# A nanobody against Holospora BolA, trial by trial

The starting design was a 122-residue nanobody set against a helical face of the transcriptional regulator BolA from Holospora. Every structure here is a model, and each reported effect on binding comes from calculation rather than experiment. Residues are numbered sequentially along each chain, not by an antibody scheme.

Target: MNFTTDSSVTNVVWVHQQLIQAFPGALVTVTDTRKDDQHLSVHIITALFKDVSLIQRHRQVYSALQGETGYRVHALSLCTQTPEEAS

Starting design: QVQLVESGGGSVQAGGSLRLSCAASGSTSNIDSYGWYRQAPGKQRELVAAINFFGRTRYADFVKGRFTISRDNAKNTVYLQMNSLKPEDTAVYYCKALVLDLSSDNLAYHYWGQGTQVTVSS

Here is the predicted structure of the unmutated complex.
């Protein structure tokens, strides 16, 4: 058992909420790839990733999700970009 | 592949202390976070404490300041210092690691140790 989670929202909504909170101004898209609310794809674009290595970007994303991957959300696929990388 | 081995469990009287260790081996360069979980007979496995790559910690409410998680990245080891132990803390304690994979799917994997028994007698 993890943290008590707010089960009144889907995992898609919950992940989106955590990430926009942790990365102010970011463009965040969360997609439920298998229609099961458990296999999610995240695309996050923020200038806050400038000069941040790929592994460090992913660490920041997982930190924002408070350890809920593997419990609340079964699988998470990440795409992390700066605005320059996304254009 | 990451292998996790817990140690430091055992029997102690209520009010006593134990220090658990969990050593990670194998492909350890991309470990992000560690957690300690416990499972008593007939109960669900529950989070005790977690620590991420940045050192930010998280504790279950029942810990109430009695336990401290820490990590030594040079040794790929995570610790759980358990003080003021109660009989209710009796359980198998498991170490978990979150390992980031930057390959084509950009997934992360959870690895679990085999557990170490902690028994607290009154």
């Amino acid at each position: 058992m993890n943290f008590t989670t707010d089960s009144s929202v889907t995992n898609v909504v919950w992940v989106h909420q955590q990430l926009i909170q942790a990365f102010p101004g970011a463009l965040v898209t969360v997609t439920d790839t298998r229609k099961d609310d458990q296999h999610l794809s995240v695309h996050i674009i923020t200038a806050l990733f400038k000069d941040v290595s790929l592994i460090q970007r992913h660490r920041q994303v997982y930190s924002a999700l408070q350890g809920e991957t593997g419990y609340r959300v079964h699988a998470l696929s990440l795409c992390t970009q700066t605005p320059e990388e996304a254009s | 592949q990451v292998q996790l081995v817990e140690s430091g469990g055992g029997s102690v009287q209520a009010g006593g202390s134990l220090r658990l260790s969990c050593a990670a081996s194998g492909s350890t360069s991309n470990i992000d976070s560690y957690g300690w979980y416990r499972q008593a007979p007939g109960k669900q496995r529950e989070l005790v404490a977690a620590i991420n790559f940045f050192g930010r910690t998280r504790y279950a409410d029942f810990v109430k300041g009695r336990f401290t998680i820490s990590r030594d990245n040079a040794k790929n080891t995570v610790y759980l210092q358990m003080n003021s132990l109660k009989p209710e803390d009796t359980a198998v304690y498991y170490c978990k690691a979150l390992v980031l994979d930057l390959s084509s799917d950009n997934l992360a994997y959870h690895y679990w140790g085999q557990g170490t028994q902690v028994t607290v007698s009154s």

The binder's CDR3 laid Leu98, Leu100 and Leu102 along target Leu54, Ile55, His58, Arg59 and Tyr62, then reached the strand at target Ser77. From CDR2, Phe53 and Phe54 covered target Arg59, while Asn52 and Arg56 hydrogen-bonded to target Ser63. In CDR1, Asp32 formed a salt bridge with the same arginine. Framework Tyr37 rested against target Tyr71.

## Trial 1

Asn52Lys with Asn106Asp made a far poorer predicted binder than the start. Binder Asn52 had hydrogen-bonded to target Ser63, and Asn106 had lain against target His58. The variant could not be placed reliably. A long, positive lysine may have fitted badly beside the serine, but either substitution could have been responsible.

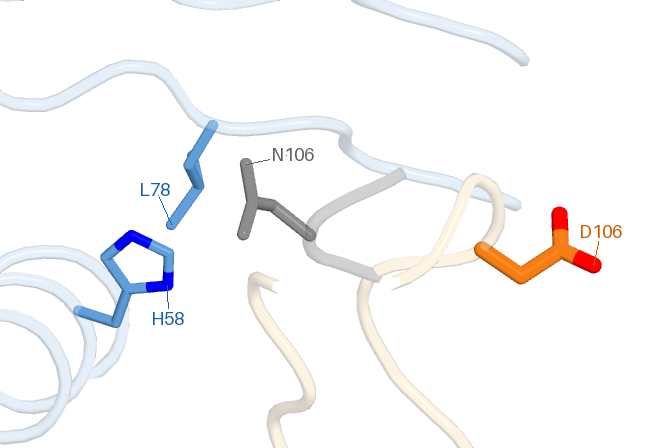
Asn106Asp overlaid on the earlier pose near target His58 and Leu78, with the old side chain gray, the new one orange and target residues blue. Dashes in these pictures mark polar contacts in a single prediction; the text follows the consensus of the predictions, so the two can differ.

## Trial 2

Ile31Leu with Asn52Asp was predicted to bind more tightly than the start and became the running best. In CDR1, Ile31 had only grazed target Arg59, whereas Leu31 made a backbone hydrogen bond to it. Asp52 kept the bond to target Ser63 and nestled against it, a carboxylate being a good acceptor for a hydroxyl. Binder Tyr37 and Lys96 also gained bonds to the backbone of target Gly67.

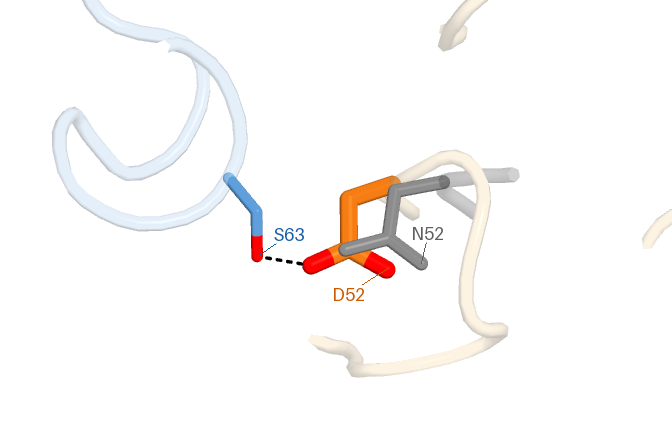
Asn52Asp beside target Ser63.

## Trial 3

Leu100Gln with Leu107Ala lowered predicted affinity. Binder Gln100 stayed against target Tyr62 and hydrogen-bonded to His58, but gave up the leucine's contact with target Arg59. Ala107 only brushed target Ser77, where the leucine had rested. The binder's Asp32 salt bridge and Lys96 hydrogen bond also disappeared, so the losses probably outweighed the new polar contact.

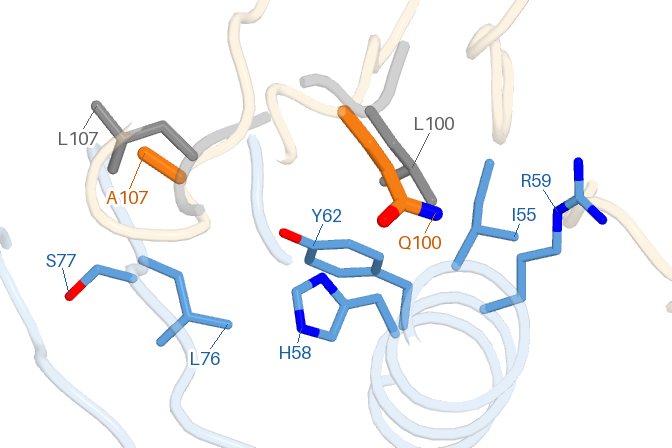
Leu100Gln and Leu107Ala with target Ile55, His58, Arg59, Tyr62, Leu76 and Ser77.

## Trial 4

Arg58Asn, Ser103Gly and Leu107Gly together were predicted to improve binding, and all were carried forward. In CDR2, Arg58 had bonded to the backbone of target Gln66 and formed a salt bridge with Glu68. The shorter asparagine instead sat against target Met1, Phe3 and Gln66. Neither CDR3 glycine held a lasting contact, and binder Asp105 and His110 lost hydrogen bonds. A closer fit to the target's N-terminus may have compensated, though the contacts do not clearly explain the gain.

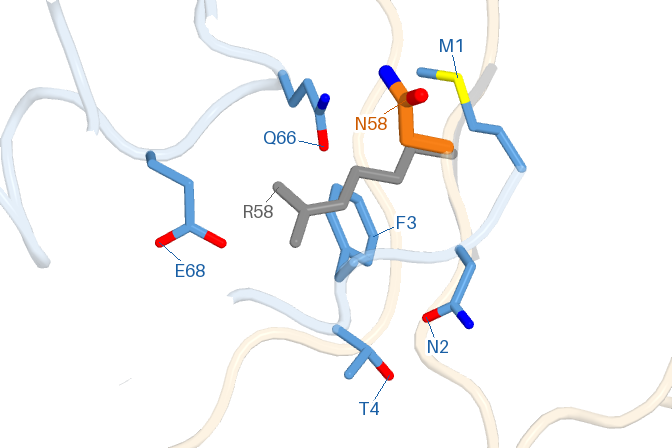
Arg58Asn with target Met1, Asn2, Phe3, Thr4, Gln66 and Glu68.

## Trial 5

Ala50Pro with Leu98Phe scored far below the running best. Binder Ala50 had lain just within reach of target Gln66 and Gly67, and Leu98 against target Tyr62. No dependable complex emerged. Proline could have distorted the strand leading into CDR2, or the phenyl ring could have crowded the tyrosine.

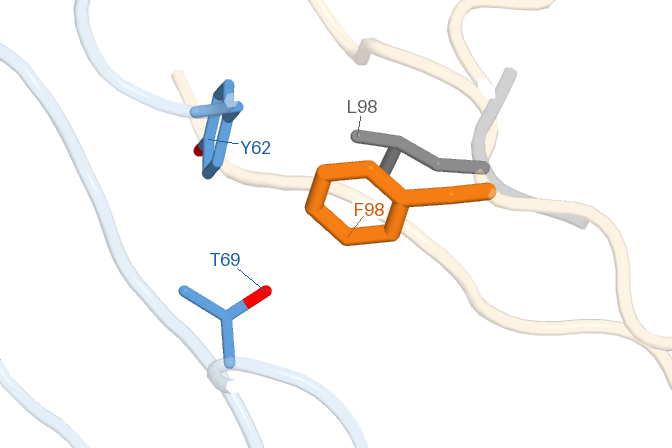
Leu98Phe near target Tyr62 and Thr69.

## Trial 6

Ser29Asp, Asp105Ser and His110Glu gave a better predicted binder, which took over as the running best. Binder residue 29, previously unengaged, made a backbone hydrogen bond to target Arg59, whose charge may also have suited an aspartate nearby. Ser105 restored a backbone bond to target Ser77, while Glu110 largely let go of target Thr69 and Gly70.

The neighbouring contacts shifted too. Binder Ser33 now bonded to the backbone of target Gly67, and Tyr37 left target Gly67 and Tyr71 to bond with Glu68. No single substitution could be credited.

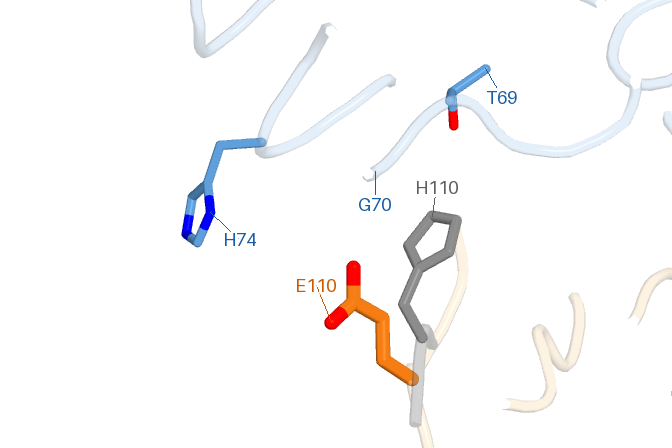
His110Glu near target Thr69, Gly70 and His74.

## Trial 7

Phe54Tyr with Gly107Pro was predicted to bind much more weakly. Binder Tyr54 covered target Arg59, Gln60 and Ser63 as the phenylalanine had, and Pro107 only skimmed target Leu76. The clearer damage lay elsewhere: binder Ser33 and Tyr37 lost their bonds to target Gly67 and Glu68. A stiffened CDR3 might have shifted the binder, though the added hydroxyl could not be excluded.

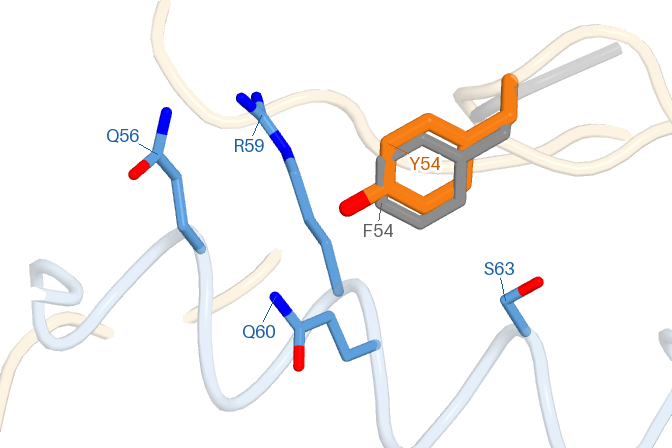
Phe54Tyr with target Gln56, Arg59, Gln60 and Ser63.

## Trial 8

Gly35Asp, Asp52Leu and Leu98Phe sharply reduced predicted affinity, leaving the docking uncertain. Binder Gly35 had been close to target Glu68, where an aspartate would bring like charges together. Leu52 could not supply the side-chain bond to target Ser63. Phe98, replacing the leucine beside target Tyr62, had also featured in trial 5, again without being tested alone.

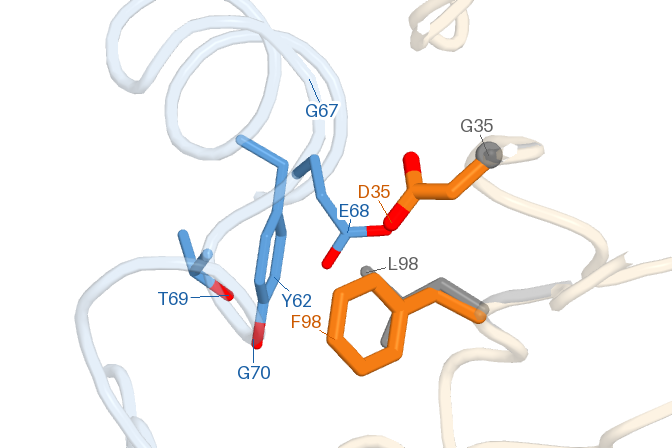
Leu98Phe and Gly35Asp overlaid on the earlier pose, with target Tyr62, Gly67, Glu68, Thr69 and Gly70.

## Trial 9

Ser33Tyr with Tyr59Trp made a much poorer predicted binder. The small binder Ser33 had fitted against target Gly67 and bonded to its backbone, whereas tyrosine made only glancing contact. Binder Tyr59 had paired backbone to backbone with target Met1 and Phe3, and tryptophan lost that pairing. Framework Tyr37 and Leu47 also parted from target Glu68, suggesting that the added bulk displaced this side of the interface.

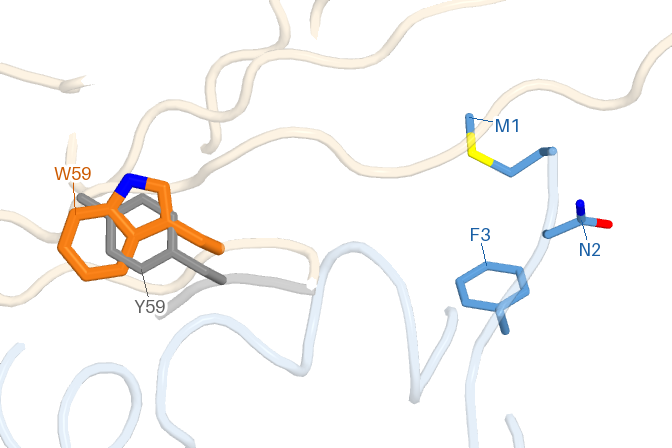
Tyr59Trp near target Met1, Asn2 and Phe3.

## Trial 10

Thr57Pro with Ser104Gly scored above the running best and replaced it. Binder residue 57 only brushed target Met1 before and after, and residue 104 stayed unengaged. Binder Asn58 traded a hydrogen bond to target Gln66 for close contact with it, and Leu100 drew away from target His58. These changes did not explain the gain. Proline may have steadied CDR2, or glycine may have eased a turn in CDR3.

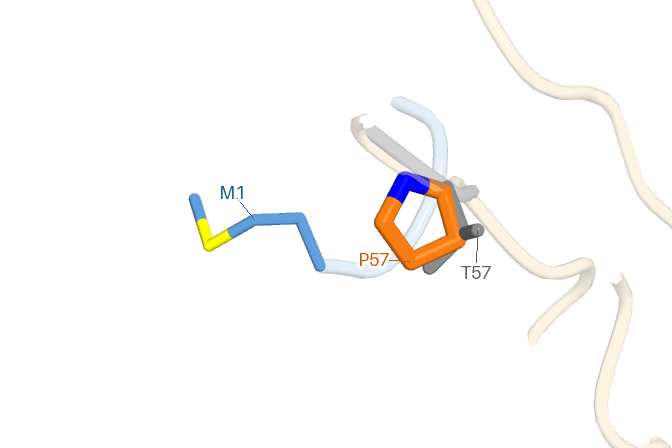
Thr57Pro beside target Met1.

## Trial 11

Phe53Ile with Leu102Ala was predicted to impair binding severely, and the model found no convincing placement. Binder Phe53 had lain against target Arg59, and Leu102 against target Leu54, Ile55 and His58. Isoleucine lacks the flat ring that suits an arginine, and alanine would leave much of the hydrophobic patch uncovered. Either loss could have mattered.

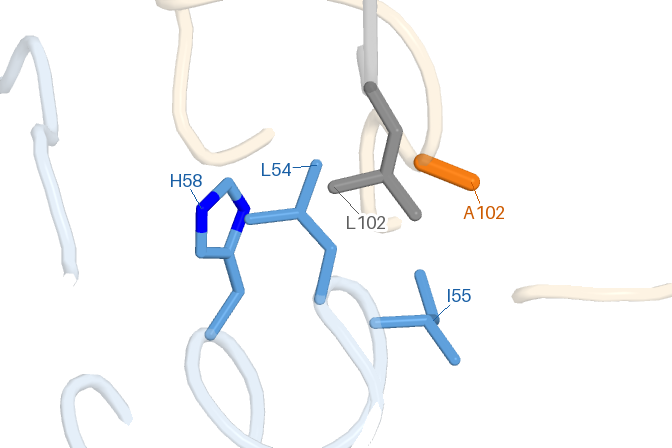
Leu102Ala with target Leu54, Ile55 and His58.

## Trial 12

Pro57Thr with Gly103Ser, both returns to the starting residues, was predicted to bind more weakly. Binder residue 57 still only grazed target Met1, and residue 103 remained free of the target. Binder Asn106 gained contact with target His58, while Ala50 lost contact with target Glu68. The result fitted an indirect role for loop shape, without showing which loop mattered.

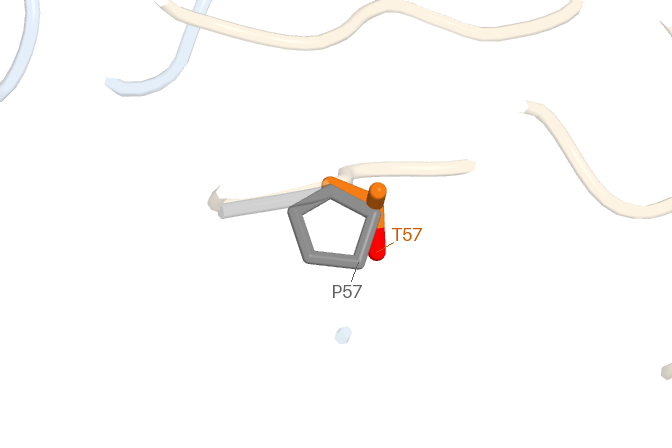
Pro57Thr, with no target residue close enough to be drawn.

## Trial 13

Tyr34Met, Leu98Ile and Asn106Pro scored below the running best. Binder residue 34 stayed clear of the target, and the β-branched Ile98 lost the leucine's contact with target Tyr62. Asn106 had made a backbone hydrogen bond with target Leu78, which was lost with proline, a residue that has no amide hydrogen. Binder Gly107 paired with target Leu76 instead, apparently too little to compensate.

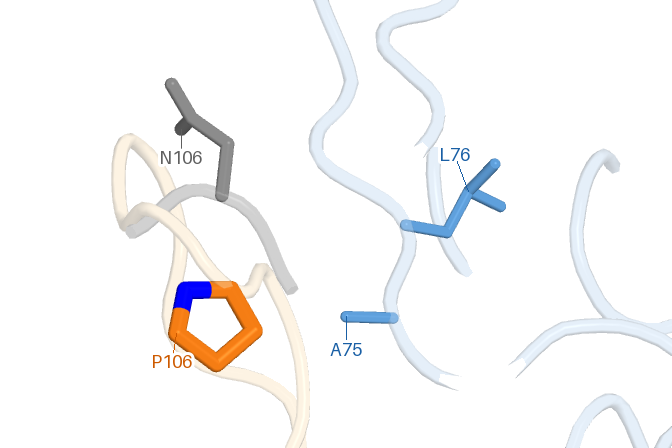
Asn106Pro near target Ala75 and Leu76, with the old binder laid onto the new pose.

## Trial 14

Ala50Gly with Asn58Ser gave a poorer predicted binder. Binder Ala50 had fitted against target Phe3 and Glu68, whereas glycine scarcely reached Phe3. Ser58 kept target Phe3 but lost the asparagine's contacts with Met1 and Gln66. Trimming both side chains probably left this corner underfilled.

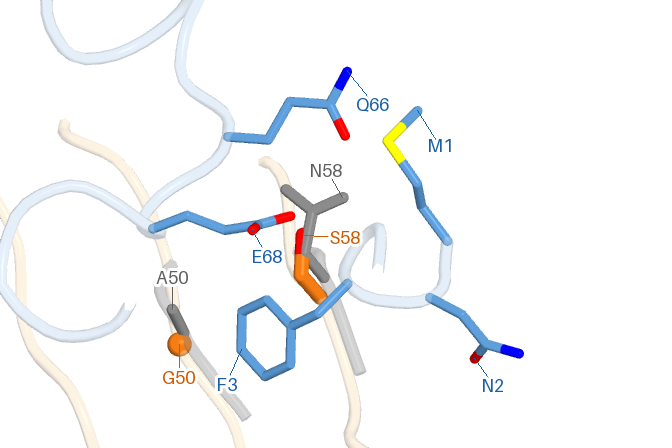
Asn58Ser and Ala50Gly with target Met1, Asn2, Phe3, Gln66 and Glu68.

## Trial 15

With Ser33Tyr and Asp52Ser, predicted affinity was far lower and the binding mode was unresolved. The substitutions replaced the binder's hydrogen-bonding partners for target Gly67 and Ser63. Tyr33 had already accompanied a large drop in trial 9, and Ser52, although polar, may have been too short to stand in for aspartate.

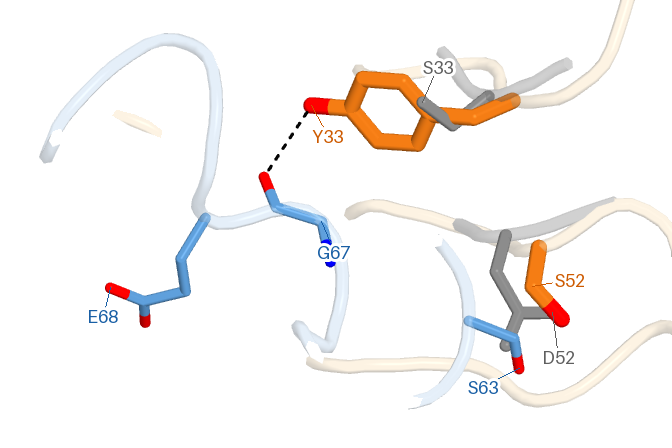
Ser33Tyr and Asp52Ser with target Ser63, Gly67 and Glu68.

## Trial 16

Leu100Phe with Asn106Tyr was predicted to bind far more weakly. Binder Leu100 had rested on target Tyr62, and Asn106 had paired with the backbone of target Leu78. With no trustworthy model of the complex, the cause stayed open, but the rings may have been too bulky for CDR3 to lie against the helix and strand.

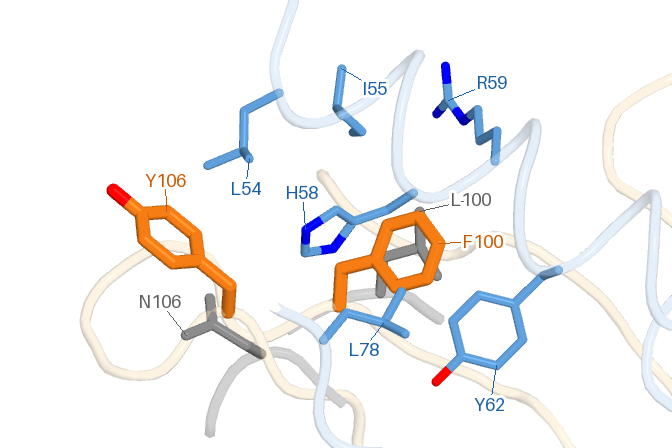
Leu100Phe and Asn106Tyr with target Leu54, Ile55, His58, Arg59, Tyr62 and Leu78.

## Trial 17

Asn30Tyr, Phe54Lys and Leu100Tyr scored far below the running best and yielded no reliable docking. Binder Asn30 had touched target Ile55, Phe54 had covered target Arg59, Gln60 and Ser63, and Leu100 had met target Tyr62. Lysine would put a positive charge beside the arginine, and either tyrosine could have crowded the helix.

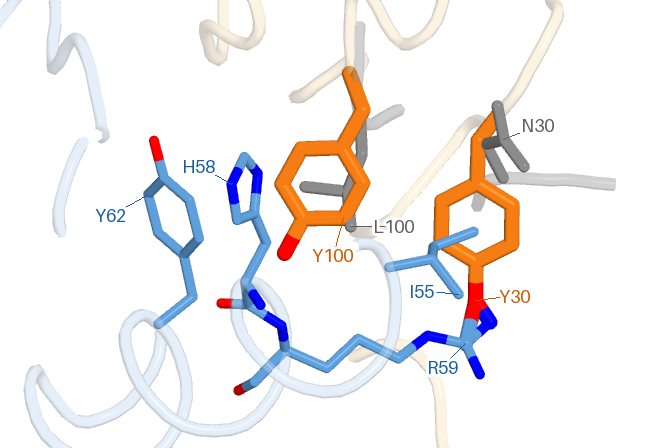
Leu100Tyr and Asn30Tyr with target Ile55, His58, Arg59 and Tyr62.

## The final design

The best design came from trial 10. It was a far better predicted binder than the start, with a confidently modelled interface. It carried Ser29Asp, Ile31Leu, Asn52Asp, Thr57Pro, Arg58Asn, Ser103Gly, Ser104Gly, Asp105Ser, Leu107Gly and His110Glu.

Final design: QVQLVESGGGSVQAGGSLRLSCAASGSTDNLDSYGWYRQAPGKQRELVAAIDFFGRPNYADFVKGRFTISRDNAKNTVYLQMNSLKPEDTAVYYCKALVLDLGGSNGAYEYWGQGTQVTVSS

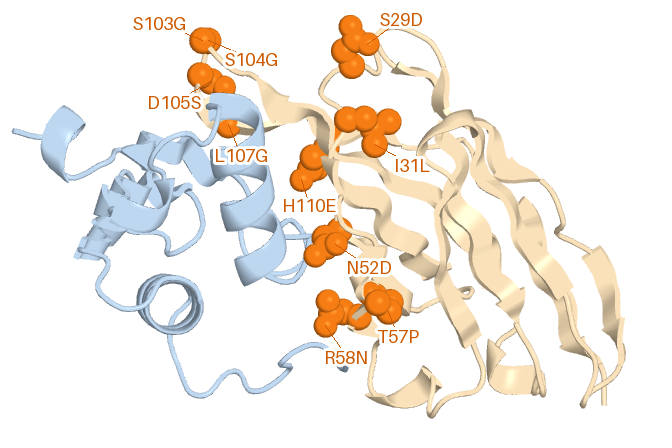
The whole final complex, with the target pale blue, the binder pale orange and side chains that differ from the start as orange spheres.

## What this target wants

Because substitutions always came in groups, these preferences are inferences. Along the target helix, the predictions favored binder leucines at 98 and 100 against Tyr62, and at 102 against Leu54, Ile55 and His58. Target Arg59 was best met by binder Phe53 and Phe54 and by the backbone of residues 29 and 31. Target Ser63 suited a compact acceptor, Asp52, supported by binder Arg56.

At the target's Gly67–Glu68 loop, they favored small binder residues at 33, 35 and 50, with Tyr37 and Lys96 as partners for the glutamate. Binder Glu110 sat near that same negative charge, so it should not be assumed helpful. Backbone pairing secured the edges, from binder Tyr59 to target Met1 and Phe3 and from binder Asn106 to target Leu78. Binder Asn58 filled the space by the target's N-terminus, and the best loops had Pro57 and glycines at 103, 104 and 107.

The predictions argued against aromatic rings at binder positions 33, 98 and 100, positive charge at 52 or 54, and proline at 50, 106 or 107. They also disfavored shrinking the side chains that covered the target's Phe3 or its Leu54–Ile55 patch.